The target is the Arm DNA-binding domain-containing protein of Ligilactobacillus salivarius.

Target sequence: MATFRKYKTKKGMLWRYQILVGTDTVTGKRKYKTKGGFYTKKETKLAADEVEKKINNPNFLDNENITFGEVYERWIANYKLTVKESSFYIIEIQYKSKILPILGNKKINQITTIECQDLINYWYSIPLKNYKVIFNLVTRIFKYAKQLNSSK

Starting nanobody, numbered sequentially along the chain: QVQLVESGGGLVQAGGSLRLSCAASGRTFDIITMGWFRQAPGKEREFVAAINRVLGTTYYADSVKGRFTISRDNAKNTVYLQMNSLKPEDTAVYYCAADRTAYDLRSGEETPKYWGQGTQVTVSS

In silico complex, binder last:
Amino acid sequence: MATFRKYKTKKGMLWRYQILVGTDTVTGKRKYKTKGGFYTKKETKLAADEVEKKINNPNFLDNENITFGEVYERWIANYKLTVKESSFYIIEIQYKSKILPILGNKKINQITTIECQDLINYWYSIPLKNYKVIFNLVTRIFKYAKQLNSSK
Amino acid sequence: QVQLVESGGGLVQAGGSLRLSCAASGRTFDIITMGWFRQAPGKEREFVAAINRVLGTTYYADSVKGRFTISRDNAKNTVYLQMNSLKPEDTAVYYCAADRTAYDLRSGEETPKYWGQGTQVTVSS
């Protein structure tokens, strides 16, 4: 259950939430997760609700806040179970050398069509002869993210 | 190897403008992040601005937002920092930095791999 408080900063009045996440079994002290910097109570409650979903369901994916790299990590872990070790290594290297350095820390829902075109143009210009194959690896991650969001 | 060369520093009066340049040479095809840090005497080096060269995404320290603009010219492997409305507290050695990975350098959790030698910017009152 989240609590909400206002506080004063140089930027004016802001909001923070505090969520009970557990109890330390050794000390008996309550453990909390706190985050502030929100401009409205409504915005703060939305953020707190997303945290509570993660606490109650650790497999939940929030497409609004998850990065490309985080989706990749989930995808690659499952992919490893479906292919030979040599094939896995080849694919892992392509992501780590060609894709993740550019896209990995970007929130996946903030990657635009224009940015994807800029990425393709970049690969063409260096050149990366197999850029179409490499871009297909990018689309696998977007497709996986859509599938996870659709399955709940 | 990658080498970074800064230029455009100097002495300017408060309220004035300067444009810094950083040209990258060597093995540059995989440099994704380029940006600027600064260090005033007696202070820790701090983040100023950065750009993802491929996506064009820009990041700024709060202290320079609205006054500084980072831009890129990928054909020249160069980034620019346009510094407007300069204040005496902007006085520092400005360092170009680069990395093969896109970082949110504002957090300070990551240290760029490549660094320039620095260029002095002095803002007089």
């Amino acid at each position: 259950m989240a609590t909400f408080r206002k506080y004063k900063t140089k930027k004016g009045m802001l909001w923070r939430y505090q969520i009970l996440v557990g109890t330390d079994t050794v000390t008996g002290k309550r453990k909390y997760k706190t985050k502030g910097g929100f401009y409205t109570k409504k915005e703060t409650k939305l953020a707190a609700d997303e945290v509570e979903k993660k606490i109650n369901n650790p497999n939940f994916l929030d497409n609004e806040n998850i990065t490309f790299g985080e989706v990749y990590e989930r995808w690659i872990a499952n992919y490893k179970l479906t292919v030979k070790e040599s094939s896995f290594y080849i694919i892992e290297i392509q992501y780590k050398s060609k894709i993740l350095p550019i896209l990995g820390n970007k929130k996946i829902n903030q990657i635009t069509t224009i940015e994807c075109q800029d990425l393709i143009n970049y690969w063409y210009s260096i050149p990366l002869k197999n850029y179409k194959v490499i871009f297909n690896l990018v689309t696998r991650i977007f497709k996986y993210a859509k599938q996870l969001n659709s399955s709940k | 190897q990658v080498q970074l060369v800064e230029s455009g520093g100097g002495l300017v009066q408060a309220g004035g403008s300067l444009r810094l340049s950083c040209a990258a040479s060597g093995r540059t095809f995989d440099i994704i992040t380029m940006g600027w840090f600064r260090q005033a005497p007696g202070k820790e080096r701090e983040f100023v601005a950065a750009i993802n060269r491929v996506l064009g995404t820009t990041y700024y320290a709060d202290s320079v937002k609205g006054r500084f603009t980072i831009s890129r010219d990928n054909a020249k492997n160069t980034v620019y920092l346009q510094m407007n409305s300069l204040k005496p507290e902007d006085t520092a050695v400005y360092y170009c930095a680069a990395d093969r990975t896109a970082y949110d350098l504002r957090s300070g959790e990551e240290t760029p791999k490549y660094w320039g030698q620095g260029t002095q910017v002095t803002v007089s009152s």

All structures here are predicted, and every statement about binding is computed from their interfaces rather than measured.

The first mutant, T57Q in the binder's CDR2, is predicted to impair binding. In the starting design, T57 forms a hydrogen bond with target K106, whereas the mutant cannot be placed on the target with confidence. Glutamine can also form hydrogen bonds, but its longer, more flexible side chain may put the polar group in a less useful place. The starting design remains the parent.

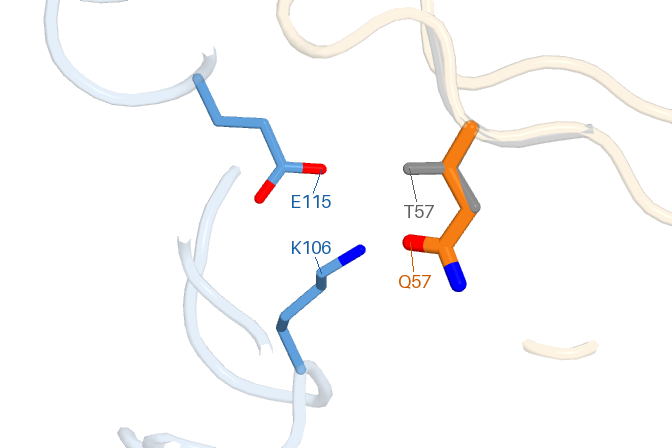
T57Q is shown with the old side chain in gray, the new one in orange and target K106 and E115 in blue. The close-ups each come from a single predicted structure, whose polar contacts are dashed; a bond that most other predictions lack is treated as absent in the text.

With I32L in CDR1, predicted affinity decreases sharply. Binder I32 rests against target P101 and I102, and with leucine the model finds no reliable binding mode. The two side chains have the same size and similar hydrophobicity, so shape is the likely cause: isoleucine branches at the beta carbon, next to the backbone, and leucine one carbon further out.

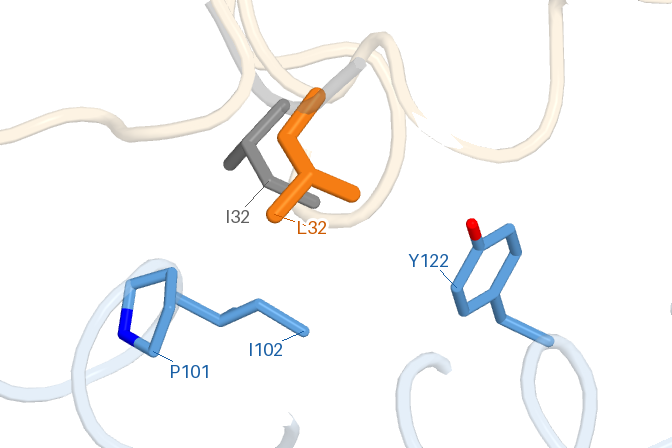
I32L is shown beside target P101, I102 and Y122.

The CDR3 mutant Y103T is less likely to bind, by the model. Binder Y103 only grazes target N105, yet replacing it leaves the whole pose uncertain. So slight a contact does not explain the loss, and the bulk of the tyrosine may instead help to support the loop. Y103 stays.

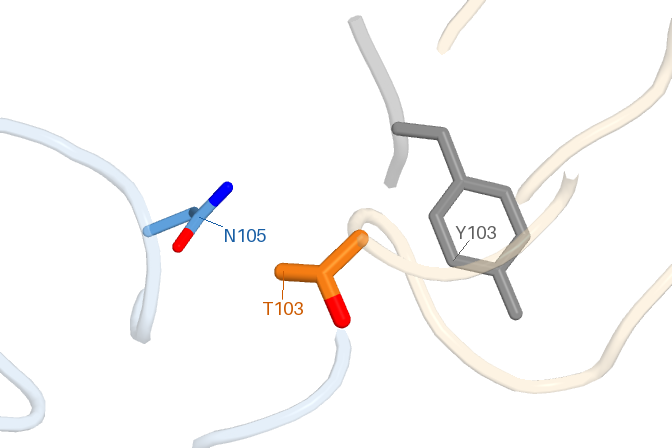
Y103T is shown near target N105.

I32V is predicted to improve binding and becomes the parent. Where isoleucine touches target P101 and I102, valine lies against I102 alone, and binder T57 gains a hydrogen bond to target E115. Valine keeps the beta branch that leucine lacks, and being one carbon smaller may let this parent settle a little differently on the target.

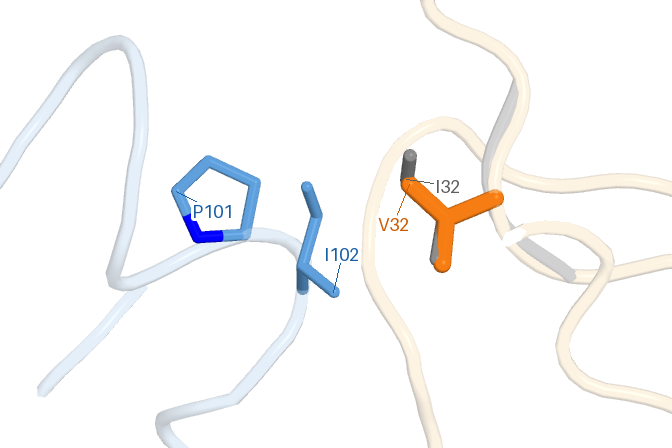
I32V is shown with target P101 and I102.

N52T, in CDR2, makes the nanobody much less likely to bind, by the model. The parent's N52 hydrogen-bonds to the backbone of target I102, while the mutant has no dependable pose. Threonine is polar too, but it is shorter and branches earlier, so it probably cannot reproduce the fit of the asparagine amide.

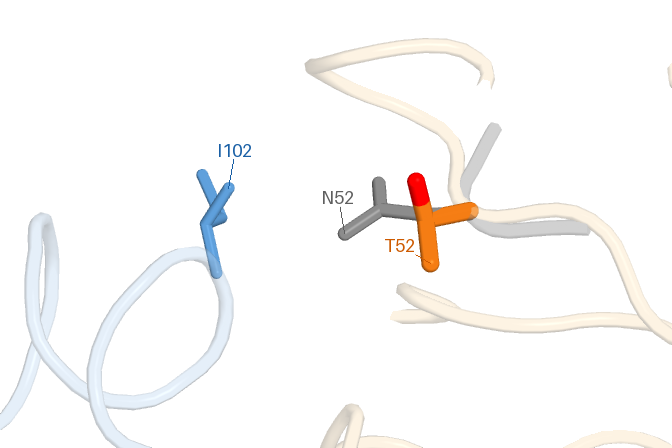
N52T is shown next to target I102.

Predicted affinity decreases with A102G in CDR3, so the parent keeps its alanine. Binder A102 makes a backbone-to-backbone hydrogen bond with target P101, and its backbone also bonds to target N105. Glycine retains only the bond to P101, perhaps because it loosens the loop in this parent. A close approach of like charges, binder E110 and target D24, also disappears, apparently without making up the difference.

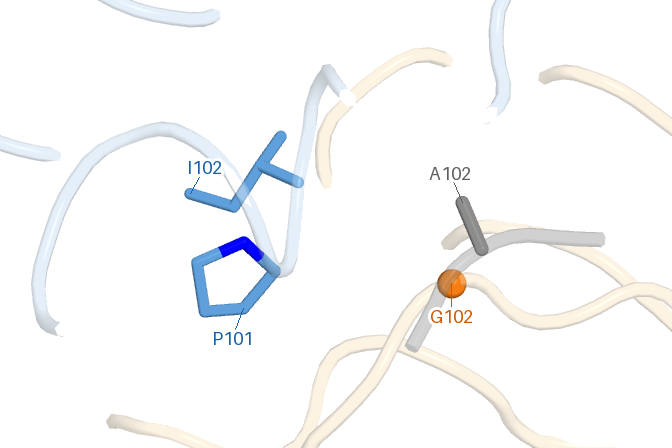
A102G is shown with target P101 and I102.

The CDR3 mutation E110F increases predicted affinity and is carried forward. Binder E110 holds a negative charge near target D24, whereas phenylalanine makes no lasting contact with the target. The pose shifts, bringing binder F29 against target I126, binder T101 against target P101 and binder Y103 against target G69. Meanwhile, binder T57 loses its bond to target E115, and T101 leaves target V26. The gain plausibly comes from relief of repulsion and the new seating.

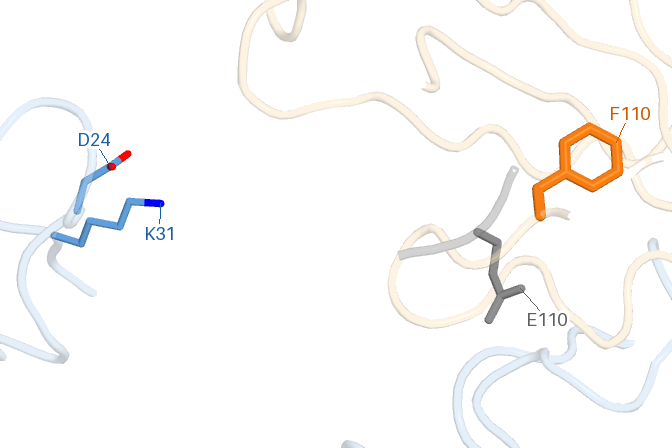
E110F is shown with target D24 and K31.

N52F is predicted to impair binding severely. Phenylalanine cannot make the side-chain hydrogen bond that binder N52 offers the backbone of target I102, and no convincing complex emerges. The ring may also be too large for the space. With threonine failing as well, the position seems to favor both the shape and the polarity of asparagine.

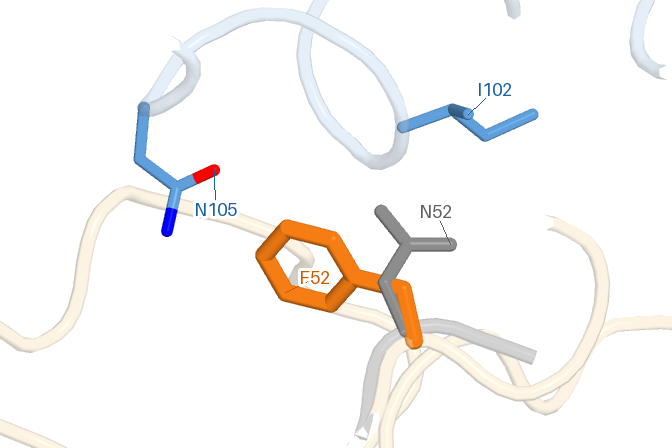
N52F is shown beside target I102 and N105.

The mutant L105E, in CDR3, is more likely to bind, by the model, and becomes the parent. Leucine only brushes target N105, but glutamate pairs backbone to backbone with it. The new residue also lies along target K106 and K107, forming a salt bridge with the first and a hydrogen bond to the backbone of the second. An acidic side chain suits this pair of lysines, which probably accounts for much of the gain.

Elsewhere, binder T57 regains its bond to target E115, and binder R72, in the framework, forms a salt bridge with target D118. The mutant comes out ahead even though binder F29 and Y103 leave target I126 and G69, respectively, and binder N52 loses its bond to target I102.

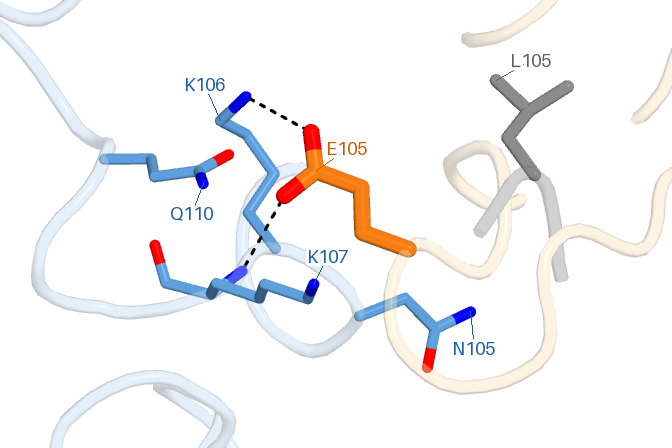
L105E is shown with target N105, K106, K107 and Q110.

R106H, at the next position in CDR3, decreases predicted affinity. Binder R106 leans on target N65 and forms a salt bridge with target E70. Histidine makes only glancing contact with target N65, T67, N105 and K107, and binder E105 no longer sits against target K107. Being shorter and mostly uncharged at neutral pH, histidine likely lacks both the reach and the charge to pair with the target glutamate.

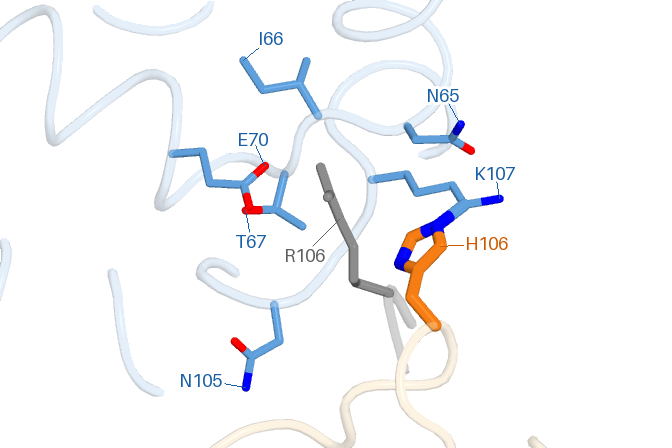
R106H is shown among target N65, T67, E70, N105 and K107.

By the model, the CDR2 mutant V54H is far less likely to bind. Binder V54 nestles against target I102, L119 and Y122, a hydrophobic patch on the helices. With histidine there, the nanobody's placement becomes unreliable. A larger, polar ring is probably hard to bury on a surface that suits a compact aliphatic side chain.

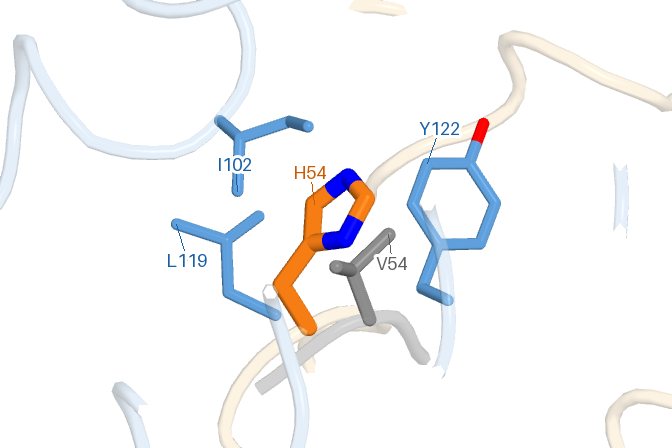
V54H is shown with target I102, L119 and Y122.

Together, F29V in CDR1 and A102G in CDR3 are predicted to improve binding, and both pass into the parent. Binder V29 keeps the backbone hydrogen bond that F29 makes to target Y122, and this time binder G102 keeps the backbone bonds to both target P101 and N105. The new contacts lie elsewhere: binder V32 reaches target P101, and binder N52 recovers its bond to the backbone of target I102.

A102G alone is unfavorable in an earlier parent, but E110F and L105E have been added since, and F29V is not tested alone. The gain therefore cannot be assigned to either mutation.

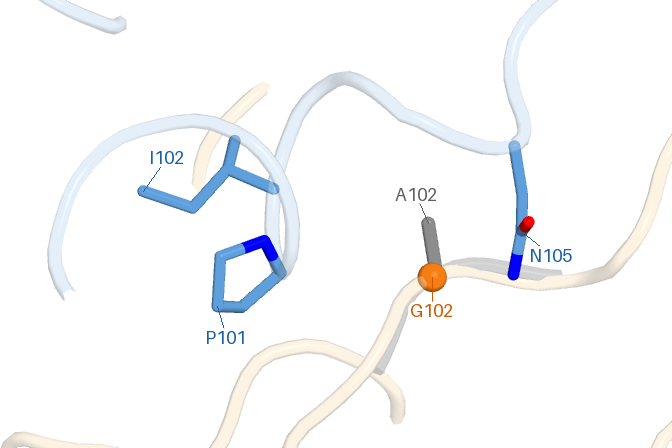
A102G, from the double mutant, is shown with target P101, I102 and N105.

Combining V29L with T101L leaves predicted affinity about the same, and neither is kept. Binder L29 preserves the backbone bond to target Y122 and adds contact with target I126. In CDR3, T101 only skims target P101 and N105, while L101 sits against the proline. Binder R106 also picks up target T67. The added contacts bring no net benefit, though opposing effects of the two mutations cannot be excluded.

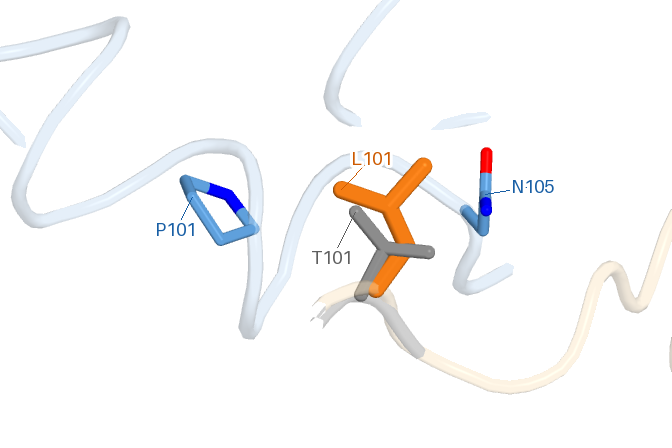
T101L is shown near target P101 and N105.

Y103N brings a large decrease in predicted affinity. Both tyrosine and asparagine make only marginal contact with target N105, so the contacts offer no explanation. As with Y103T, a small polar residue replaces a large ring, which again suggests a role in supporting CDR3.

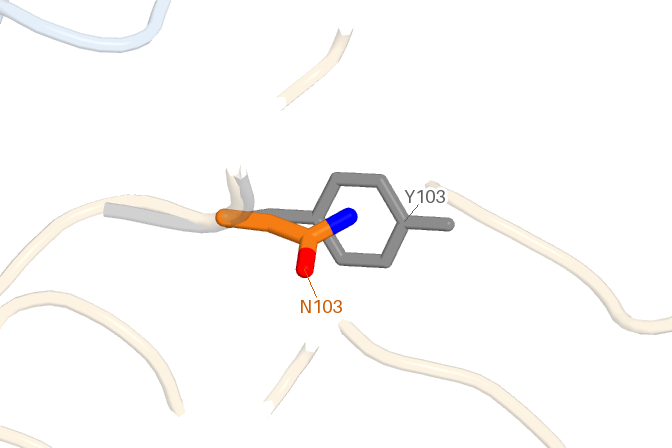
Y103N is shown with no target residue close enough to be drawn.

The reversion V32I is about as likely to bind as the parent, by the model, so valine stays. Both residues now rest against target P101 and I102. Valine's earlier advantage thus appears to depend on the rest of the binder. The steadier pattern is that both beta-branched residues are accepted, unlike leucine in the starting design.

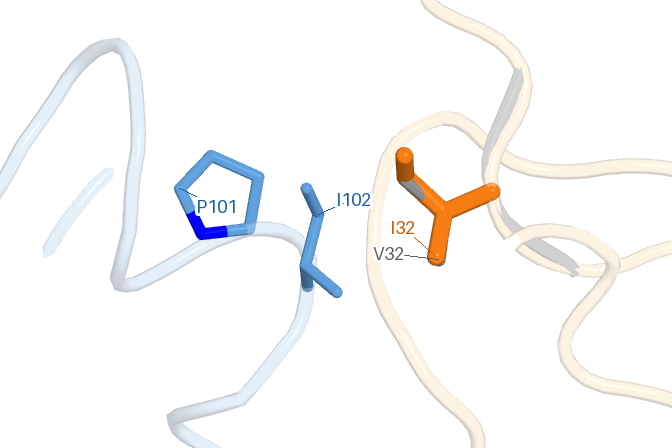
V32I is shown beside target P101 and I102.

Y103I is predicted to leave binding essentially unchanged and is not adopted. The pose shifts, but isoleucine, like tyrosine, hardly meets target N105. Set beside the threonine and asparagine mutants, this suggests that binder position 103 needs hydrophobic bulk, though not necessarily an aromatic ring.

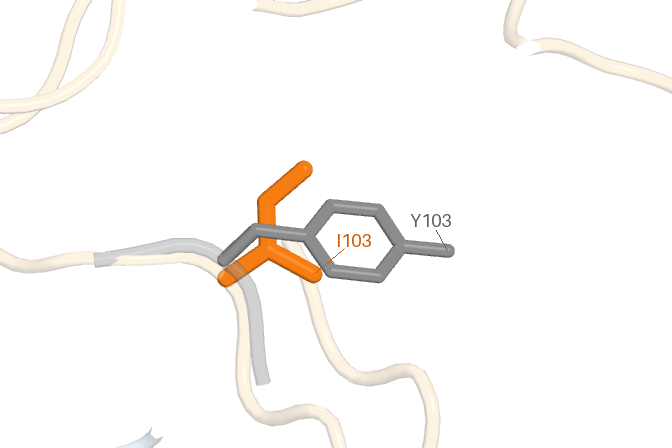
Y103I is shown without target residues, as none lies near enough.

The double mutant V29L and E105S is predicted to impair binding greatly. Binder L29 again keeps the bond to target Y122 and touches target I126. Serine, however, holds none of the contacts that binder E105 makes with target N105, K106 and K107, including the salt bridge. The pose shifts, and binder L55 leaves target K106 while binder R106 moves against target K107. Since V29L is tolerated alongside T101L, losing the glutamate is the likelier cause, although no mutant isolates it.

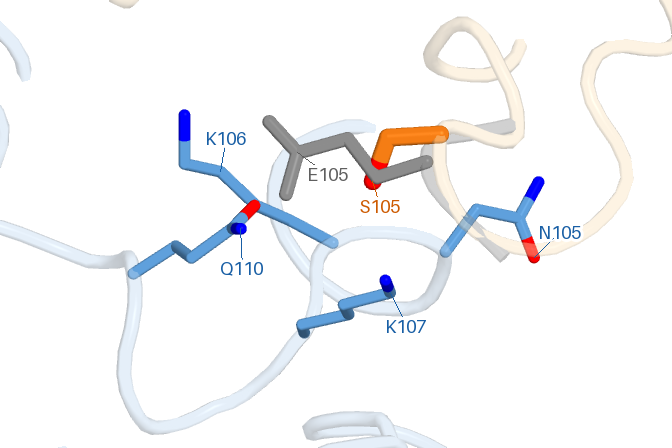
E105S is shown with target N105, K106, K107 and Q110.

The best design overall is the last parent, which carries F29V, I32V, A102G, L105E and E110F. Its predicted affinity is far higher than that of the starting nanobody, and its interface is modelled with confidence.

Final sequence: QVQLVESGGGLVQAGGSLRLSCAASGRTVDIVTMGWFRQAPGKEREFVAAINRVLGTTYYADSVKGRFTISRDNAKNTVYLQMNSLKPEDTAVYYCAADRTGYDERSGEFTPKYWGQGTQVTVSS

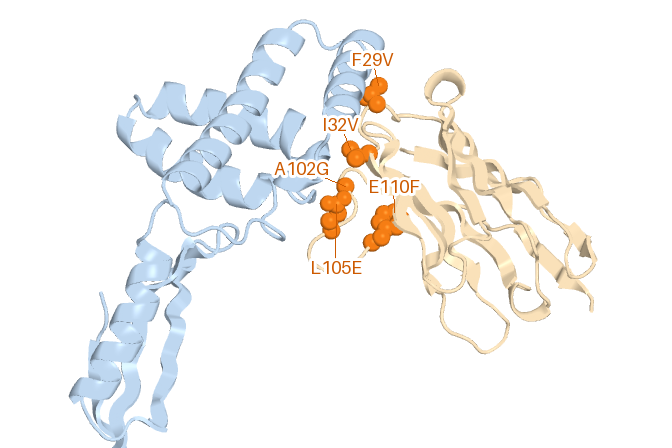
The final complex is shown with the target in pale blue, the binder in pale orange and the side chains that differ from the start as orange spheres.

Against this target, the predictions favor aliphatic side chains on the hydrophobic patch formed by target P101, I102, L103, L119 and Y122. Binder V54, L55 and a beta-branched residue at position 32 cover it. Around them, binder N52 bonds to the backbone of target I102, and binder T57 to target K106 and E115. Binder positions 29 and 102 bond through their backbones, with valine and glycine favored when introduced together.

The predictions also favor complementary charges: binder E105 against target K106, binder R106 against target E70 and binder R72 against target D118. Binder D104 adds contact with target N105, and binder position 103 does best with a bulky, largely hydrophobic residue despite making little contact.

By the model, the choices to avoid in the binder are leucine at 32, threonine or phenylalanine at 52, histidine at 54 or 106, glutamine at 57 and small polar residues at 103. The same probably goes for giving up the acid at 105, or keeping one at 110, where it lies near target D24.